# Designing a minibinder against an HTH asnC-type domain-containing protein

The target was an HTH asnC-type domain-containing protein.

Target sequence: MDDTDRAILRELQIDGRIPYADLGPKVGLSPSAARLRLQRLIDAKVVQVVGVTDPMTMGRQAMALLGVRIDGDPRAVADELSRHDEVVYTVLTAGGFDLFAEVVCSQPRDLLDFINDVVRPVEGVASVENFPYFGIHTHRFLWHVD

Starting binder sequence: SSEEEREWEAGMLKLIRLMYDIYRSQVEAGASEESIQRILRALYSVLEVALRSNSPELRALAREMQRRLAQ

Here is the predicted structure of the unmutated complex.
Amino acid sequence: MDDTDRAILRELQIDGRIPYADLGPKVGLSPSAARLRLQRLIDAKVVQVVGVTDPMTMGRQAMALLGVRIDGDPRAVADELSRHDEVVYTVLTAGGFDLFAEVVCSQPRDLLDFINDVVRPVEGVASVENFPYFGIHTHRFLWHVD
Amino acid sequence: SSEEEREWEAGMLKLIRLMYDIYRSQVEAGASEESIQRILRALYSVLEVALRSNSPELRALAREMQRRLAQ
Repeated sequence: MDDTDRAILRELQIDGRIPYADLGPKVGLSPSAARLRLQRLIDAKVVQVVGVTDPMTMGRQAMALLGVRIDGDPRAVADELSRHDEVVYTVLTAGGFDLFAEVVCSQPRDLLDFINDVVRPVEGVASVENFPYFGIHTHRFLWHVD
Repeated sequence: SSEEEREWEAGMLKLIRLMYDIYRSQVEAGASEESIQRILRALYSVLEVALRSNSPELRALAREMQRRLAQ
């Protein structure tokens, strides 16, 4: 894997939706040359294309990031939230929120129920702000090493 | 400990990328300006934390995100 291949992978990490017409110039290639290079990386299993344009998947799931303010021990709240399969990610922060949690539910109503019935009642949770995903995510390239 | 700091750094890097993805998803879906401004305020708050961190990678990501958001 040469320096041009590394530049392509770096640009894909920045923008997984980058068109070939934009990718090529950024890495010193024509659009067609960039396409050929990327196809070789895909064929060699260095890069995997993952599409997230399935309306059934997006229409069946409600995804949101929750900003949580906490009175008490933020680690105890993070531990409790992480016990739930709906919570796929937590991080302790500072500033306006003490914790962020990513939540995935089957339907929008399930998300509201989860927030109100599971998250808000956790000891130490003072407030929850909901940052929902809207629409369908774009394609993402996944980079894996075998 | 340095292990706890690395874990925190990894979490913050993921959070910033996730919040940017949420922002982009809302813009692409034509979400209300109020919804977009709510995620932007939260994202800028997290970027301020990242800029004050001891992590060069977090500071670099935060500066890149500020640049993208200013466009």

All structures and binding outcomes here are computed predictions, and none was measured in an experiment.

## Trial 1: L18I and M65A

Together, L18I in helix 1 and M65A in helix 3 were predicted to improve binding, and both entered the parent sequence. L18 had rested against target E102 and Y133, whereas the β-branched isoleucine met target L65 and Y89. Binder position 65 made no lasting contact either way, but binder Y20 and R68 newly reached target F141. The gain could not be assigned to either replacement alone.

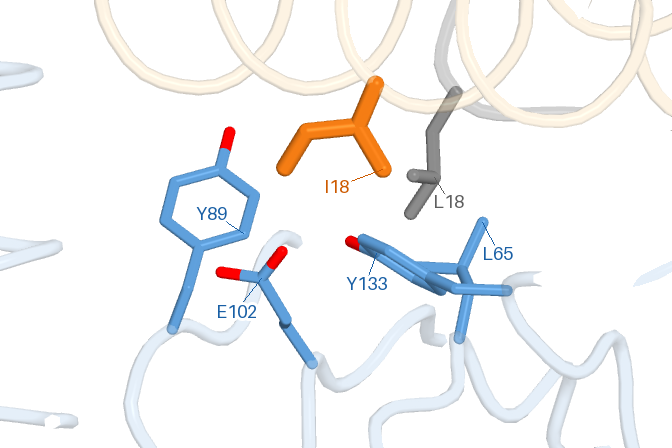
L18I beside target L65, Y89, E102 and Y133, with the old side chain gray, the new one orange and target residues blue. The close-ups each come from a single predicted structure, whose polar contacts are dashed; some don't hold up in repeat predictions, and the text doesn't count them.

## Trial 2: A42S and R68E

A42S in helix 2 with R68E in helix 3 was predicted to impair binding, and the pair was dropped. Serine kept the contact with target F131, but put a hydroxyl against an aromatic ring. The charge reversal at 68 traded packing on target F141 for a glancing touch of W143. Binder M12 also left target V91, although I18 gained target E102. Either replacement could have been responsible.

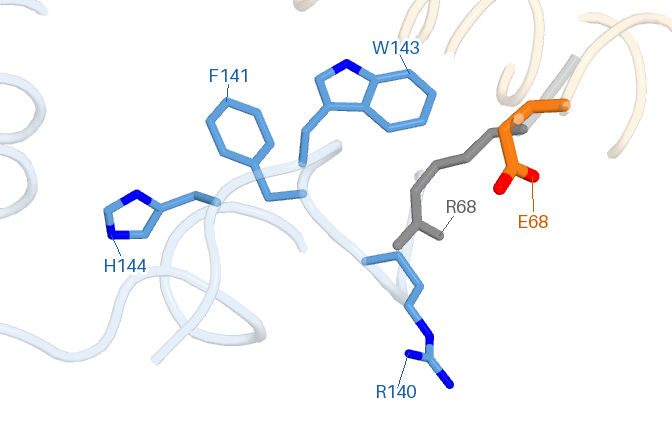
R68E near target R140, F141, W143 and H144.

## Trial 3: E28R and A65G

E28R and A65G were predicted to leave binding about the same and were not kept. In helix 1, E28 had only grazed target H137, and arginine found no regular partner. Glycine at 65 just brushed target W143. Both positions seemed peripheral in this pose.

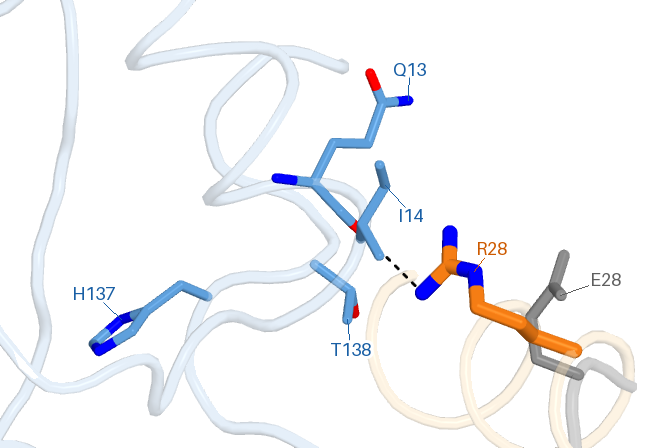
E28R near target Q13, I14, H137 and T138.

## Trial 4: R38A and E57A

R38A in helix 2 and E57A in helix 3 were predicted to be harmless but no help, so the parent sequence stood. R38 had lain against target E129 and F131, forming a salt bridge with E129 and a hydrogen bond to the N130 backbone. Alanine gave up nearly all of this. Position 57 had no firm contact in either form, while binder D21 picked up target F141. The arginine's polar links were apparently dispensable, perhaps because water competes for such groups.

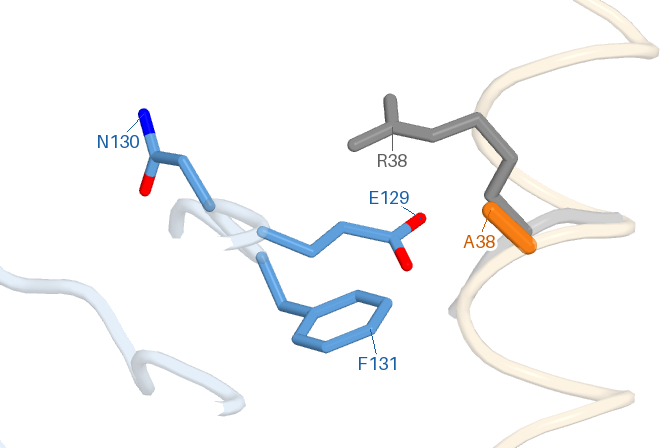
R38A with target E129, N130 and F131.

## Trial 5: R17E and R68K

Combining R17E in helix 1 with R68K was predicted to diminish binding, and neither was retained. Position 17 had no consistent target contact before or after, although its charge was reversed. Lysine at 68 lost the arginine's packing on target F141. This trial alone could not separate the two effects.

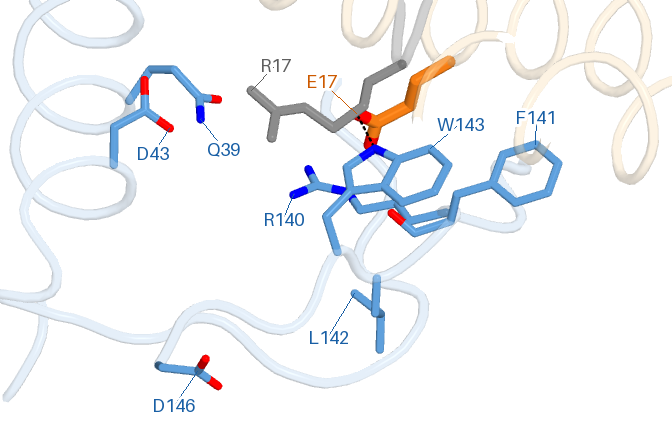
R17E near target Q39, D43, F141, W143 and D146.

## Trial 6: G11W and D21T

G11W and D21T, both in helix 1, were predicted to be harmful and were discarded. Tryptophan reached target V91, but the backbone hydrogen bonds from binder positions 11 and 15 to target Y89 both disappeared. Position 21 merely swapped a faint contact with target H139 for faint ones with Y133 and T138. The bulky indole may have pushed the helix away from Y89, though it was not tested alone.

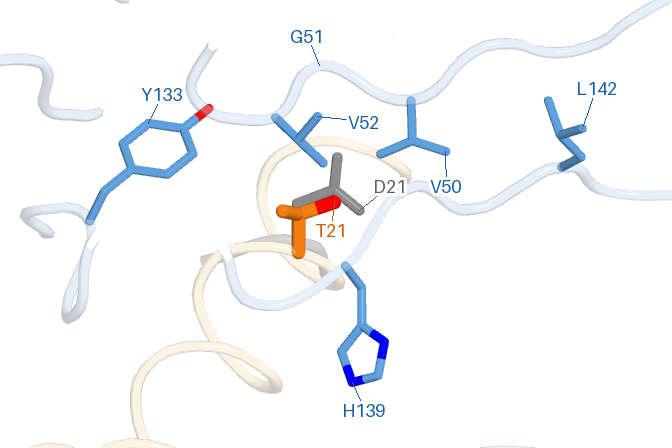
D21T near target V52, Y133, H139 and L142.

## Trial 7: R68K

On its own, R68K was predicted to make little difference to binding and was not adopted. Lysine lay against target W143 instead of F141, and binder Y20 also lost F141. A long, positive side chain could apparently settle on either ring. This pointed to R17E, alone or in combination, as the trouble in trial 5, although direct contacts did not explain why.

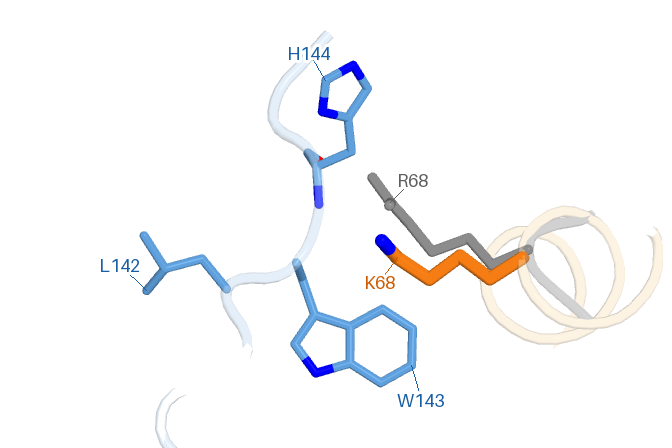
R68K near target L142, W143 and H144, with the old binder laid onto the new pose.

## Trial 8: L15F and R17H

L15F with R17H was predicted to impair binding severely and was rejected. The variant could not be placed reliably on the target. L15 had nestled among target L65, Y89, V91 and F100, with its backbone hydrogen-bonded to Y89, while R17 had no stable partner. A rigid phenyl ring plausibly overfilled the leucine's site, but a contribution from R17H could not be excluded.

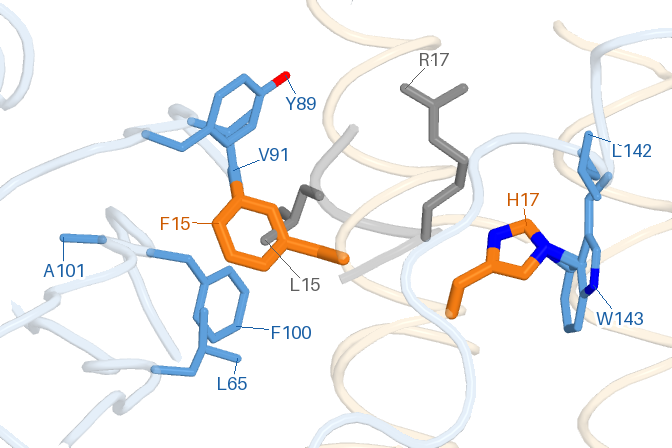
L15F and R17H with target L65, Y89, V91, F100, L142 and W143.

## Trial 9: G11P

G11P was predicted to be neutral for binding, and glycine stayed. Proline preserved the backbone hydrogen bond to target Y89 and added packing against V91, while binder R68 slipped off target F141. Proline often disturbs a helix, but its compact, nonpolar ring seemed to fit here.

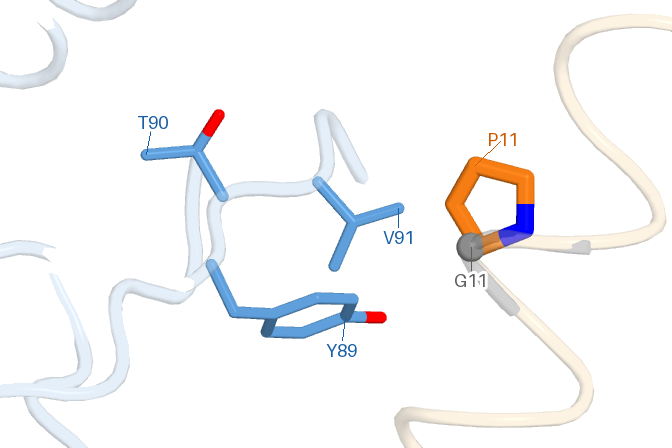
G11P beside target Y89, T90 and V91.

## Trial 10: I18V, D21G, R38W and R68Q

I18V, D21G, R38W and R68Q together were predicted to diminish binding sharply, and none was kept. No dependable pose emerged. The set shortened the side chain touching target L65 and Y89, put a flexible glycine into helix 1, and removed the arginines facing target E129 and F141. Any of these could have contributed.

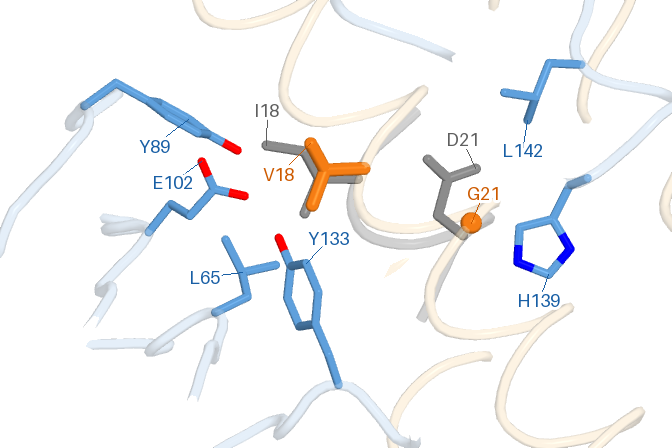
I18V and D21G near target L65, Y89, E102, Y133 and H139.

## Trial 11: G11E

G11E alone was predicted to be very harmful, leaving the parent sequence unchanged. Like proline, glutamate kept the backbone hydrogen bond to target Y89 and touched V91, so the contacts did not account for the difference. A likely cost was confining a longer, charged side chain against a hydrophobic surface, where its carboxylate would be poorly solvated.

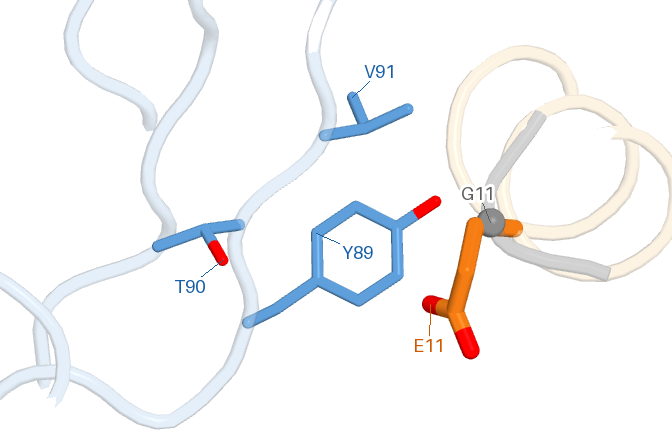
G11E beside target Y89, T90 and V91.

## Trial 12: K14M and R24G

K14M and R24G in helix 1 were predicted to have no real effect on binding and were not carried forward. Methionine lay against target Y89 as lysine had, suggesting that the aliphatic chain mattered more than the charge. Neither residue at 24 engaged the target consistently.

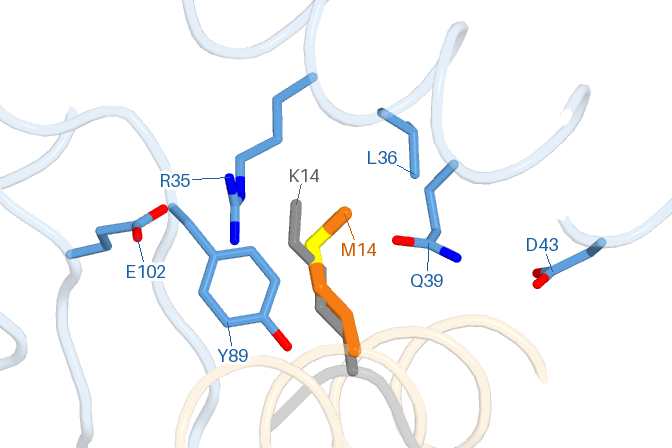
K14M near target R35, Q39, D43, Y89 and E102.

## Trial 13: M19L and Q26Y

M19L and Q26Y in helix 1 were predicted to boost binding, and both joined the parent sequence. Leucine retained target L65 but lost methionine's contact with F100. Tyrosine packed against target F134, as glutamine had, and added a hydrogen bond to the P132 backbone. An aromatic ring bearing a hydroxyl suited that mixed surface, making Q26Y the likelier contributor, though it was not isolated.

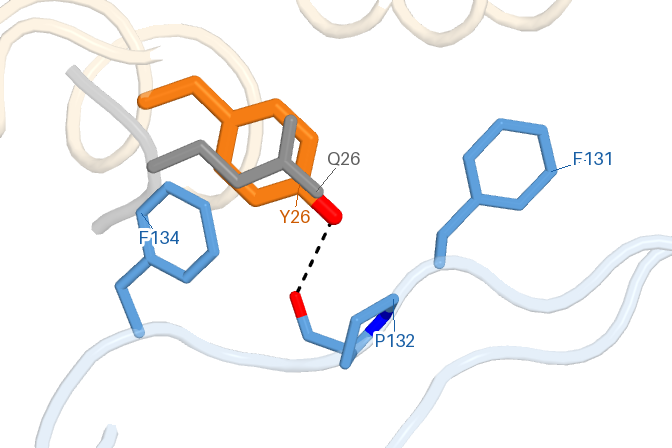
Q26Y with target F131, P132 and F134.

## Trial 14: I18L

I18L, restoring the starting residue, was predicted to improve binding and was kept. Leucine held on to target L65, gave up Y89 and regained E102 and Y133. Branching farther from the backbone probably let it span this patch better, and leucine also favors helices more than isoleucine does. In hindsight, M65A may have driven trial 1, although the binder had changed since then.

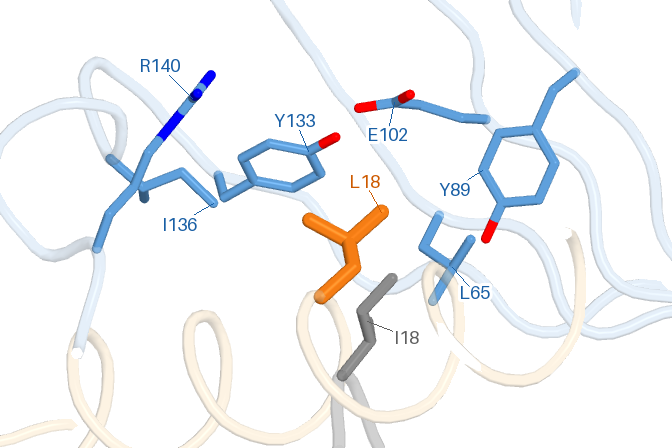
I18L among target L65, Y89, E102 and Y133.

## Trial 15: E7Q, L19M, S45E and E57A

E7Q, L19M, S45E and E57A were jointly predicted to be helpful, and all four passed into the parent sequence. The flexible methionine again reached both target L65 and F100. In helix 2, S45 had only skimmed target A94 and G96, whereas the longer glutamate hydrogen-bonded to the G96 backbone. Position 7 stayed clear of the target, position 57 lost a marginal touch of target V145, and binder K14 lost a salt bridge with target E102. The new contacts at 19 and 45 offered a plausible explanation, but neither was tested separately.

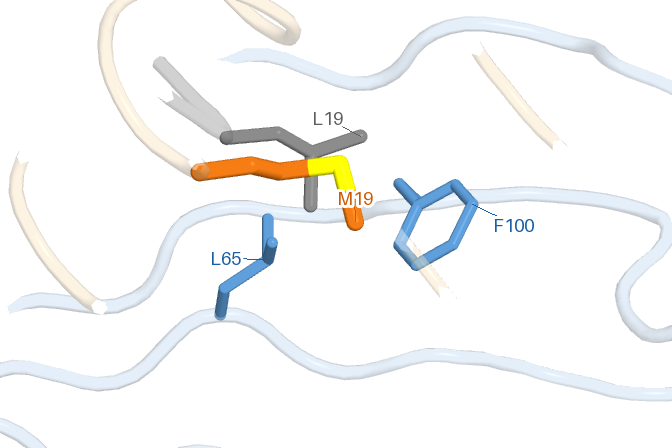
L19M with target L65 and F100.

## Trial 16: G11F and A42D

G11F with A42D was predicted to impair binding greatly and was set aside. The model found no convincing bound arrangement. G11 had sat lightly against target Y89 and V91, and A42 against target F97, F100 and F131. A large ring in the first space or a carboxylate among the phenylalanines could each have disrupted the fit.

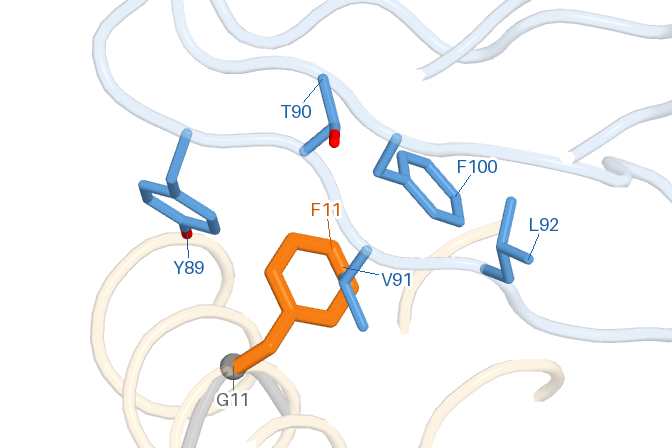
G11F near target Y89, V91, L92 and F100, with the variant laid onto the earlier design's pose.

## The final design

The best design came from trial 15 and differed from the start by E7Q, Q26Y, S45E, E57A and M65A. It was predicted to bind far better than the starting binder, with a confidently modelled interface.

Final binder sequence: SSEEERQWEAGMLKLIRLMYDIYRSYVEAGASEESIQRILRALYEVLEVALRSNSPALRALAREAQRRLAQ

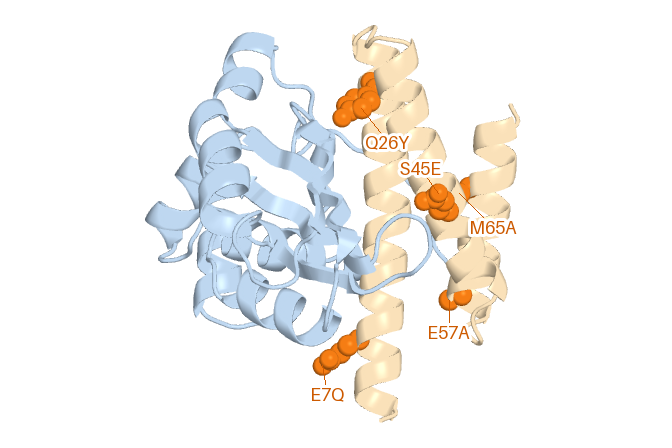
The whole final complex, with the target pale blue, the binder pale orange and side chains that differ from the start as orange spheres.

## What this target wants from a binder

The predictions favored aliphatic side chains on helix 1, laid across the target's strands. Binder M12, L15, L18, M19 and I22 covered target L65, V91, F100 and Y133, with leucine preferred over isoleucine at 18. Position 14 accepted lysine or methionine against target Y89. From helix 2, I39, V46 and V49 extended the hydrophobic cover to target F131, F100 and A94.

Around this core, the favored design hydrogen-bonded to the target backbone, with binder W8 reaching L92, Y26 reaching P132 and E45 reaching G96. Binder R17, Y20, L61, E64, A65 and R68 gathered around the target's loop residue W143, and lysine had been tolerated at 68. The salt bridge from binder R38 to target E129 appeared optional.

The predictions favored keeping position 11 compact, as glycine or proline, and argued most clearly against glutamate there. With less certainty, because these came in combinations, they disfavored aromatic rings at 11 and 15, polar or acidic residues at 42, and reversing the positive charge at 17 or 68.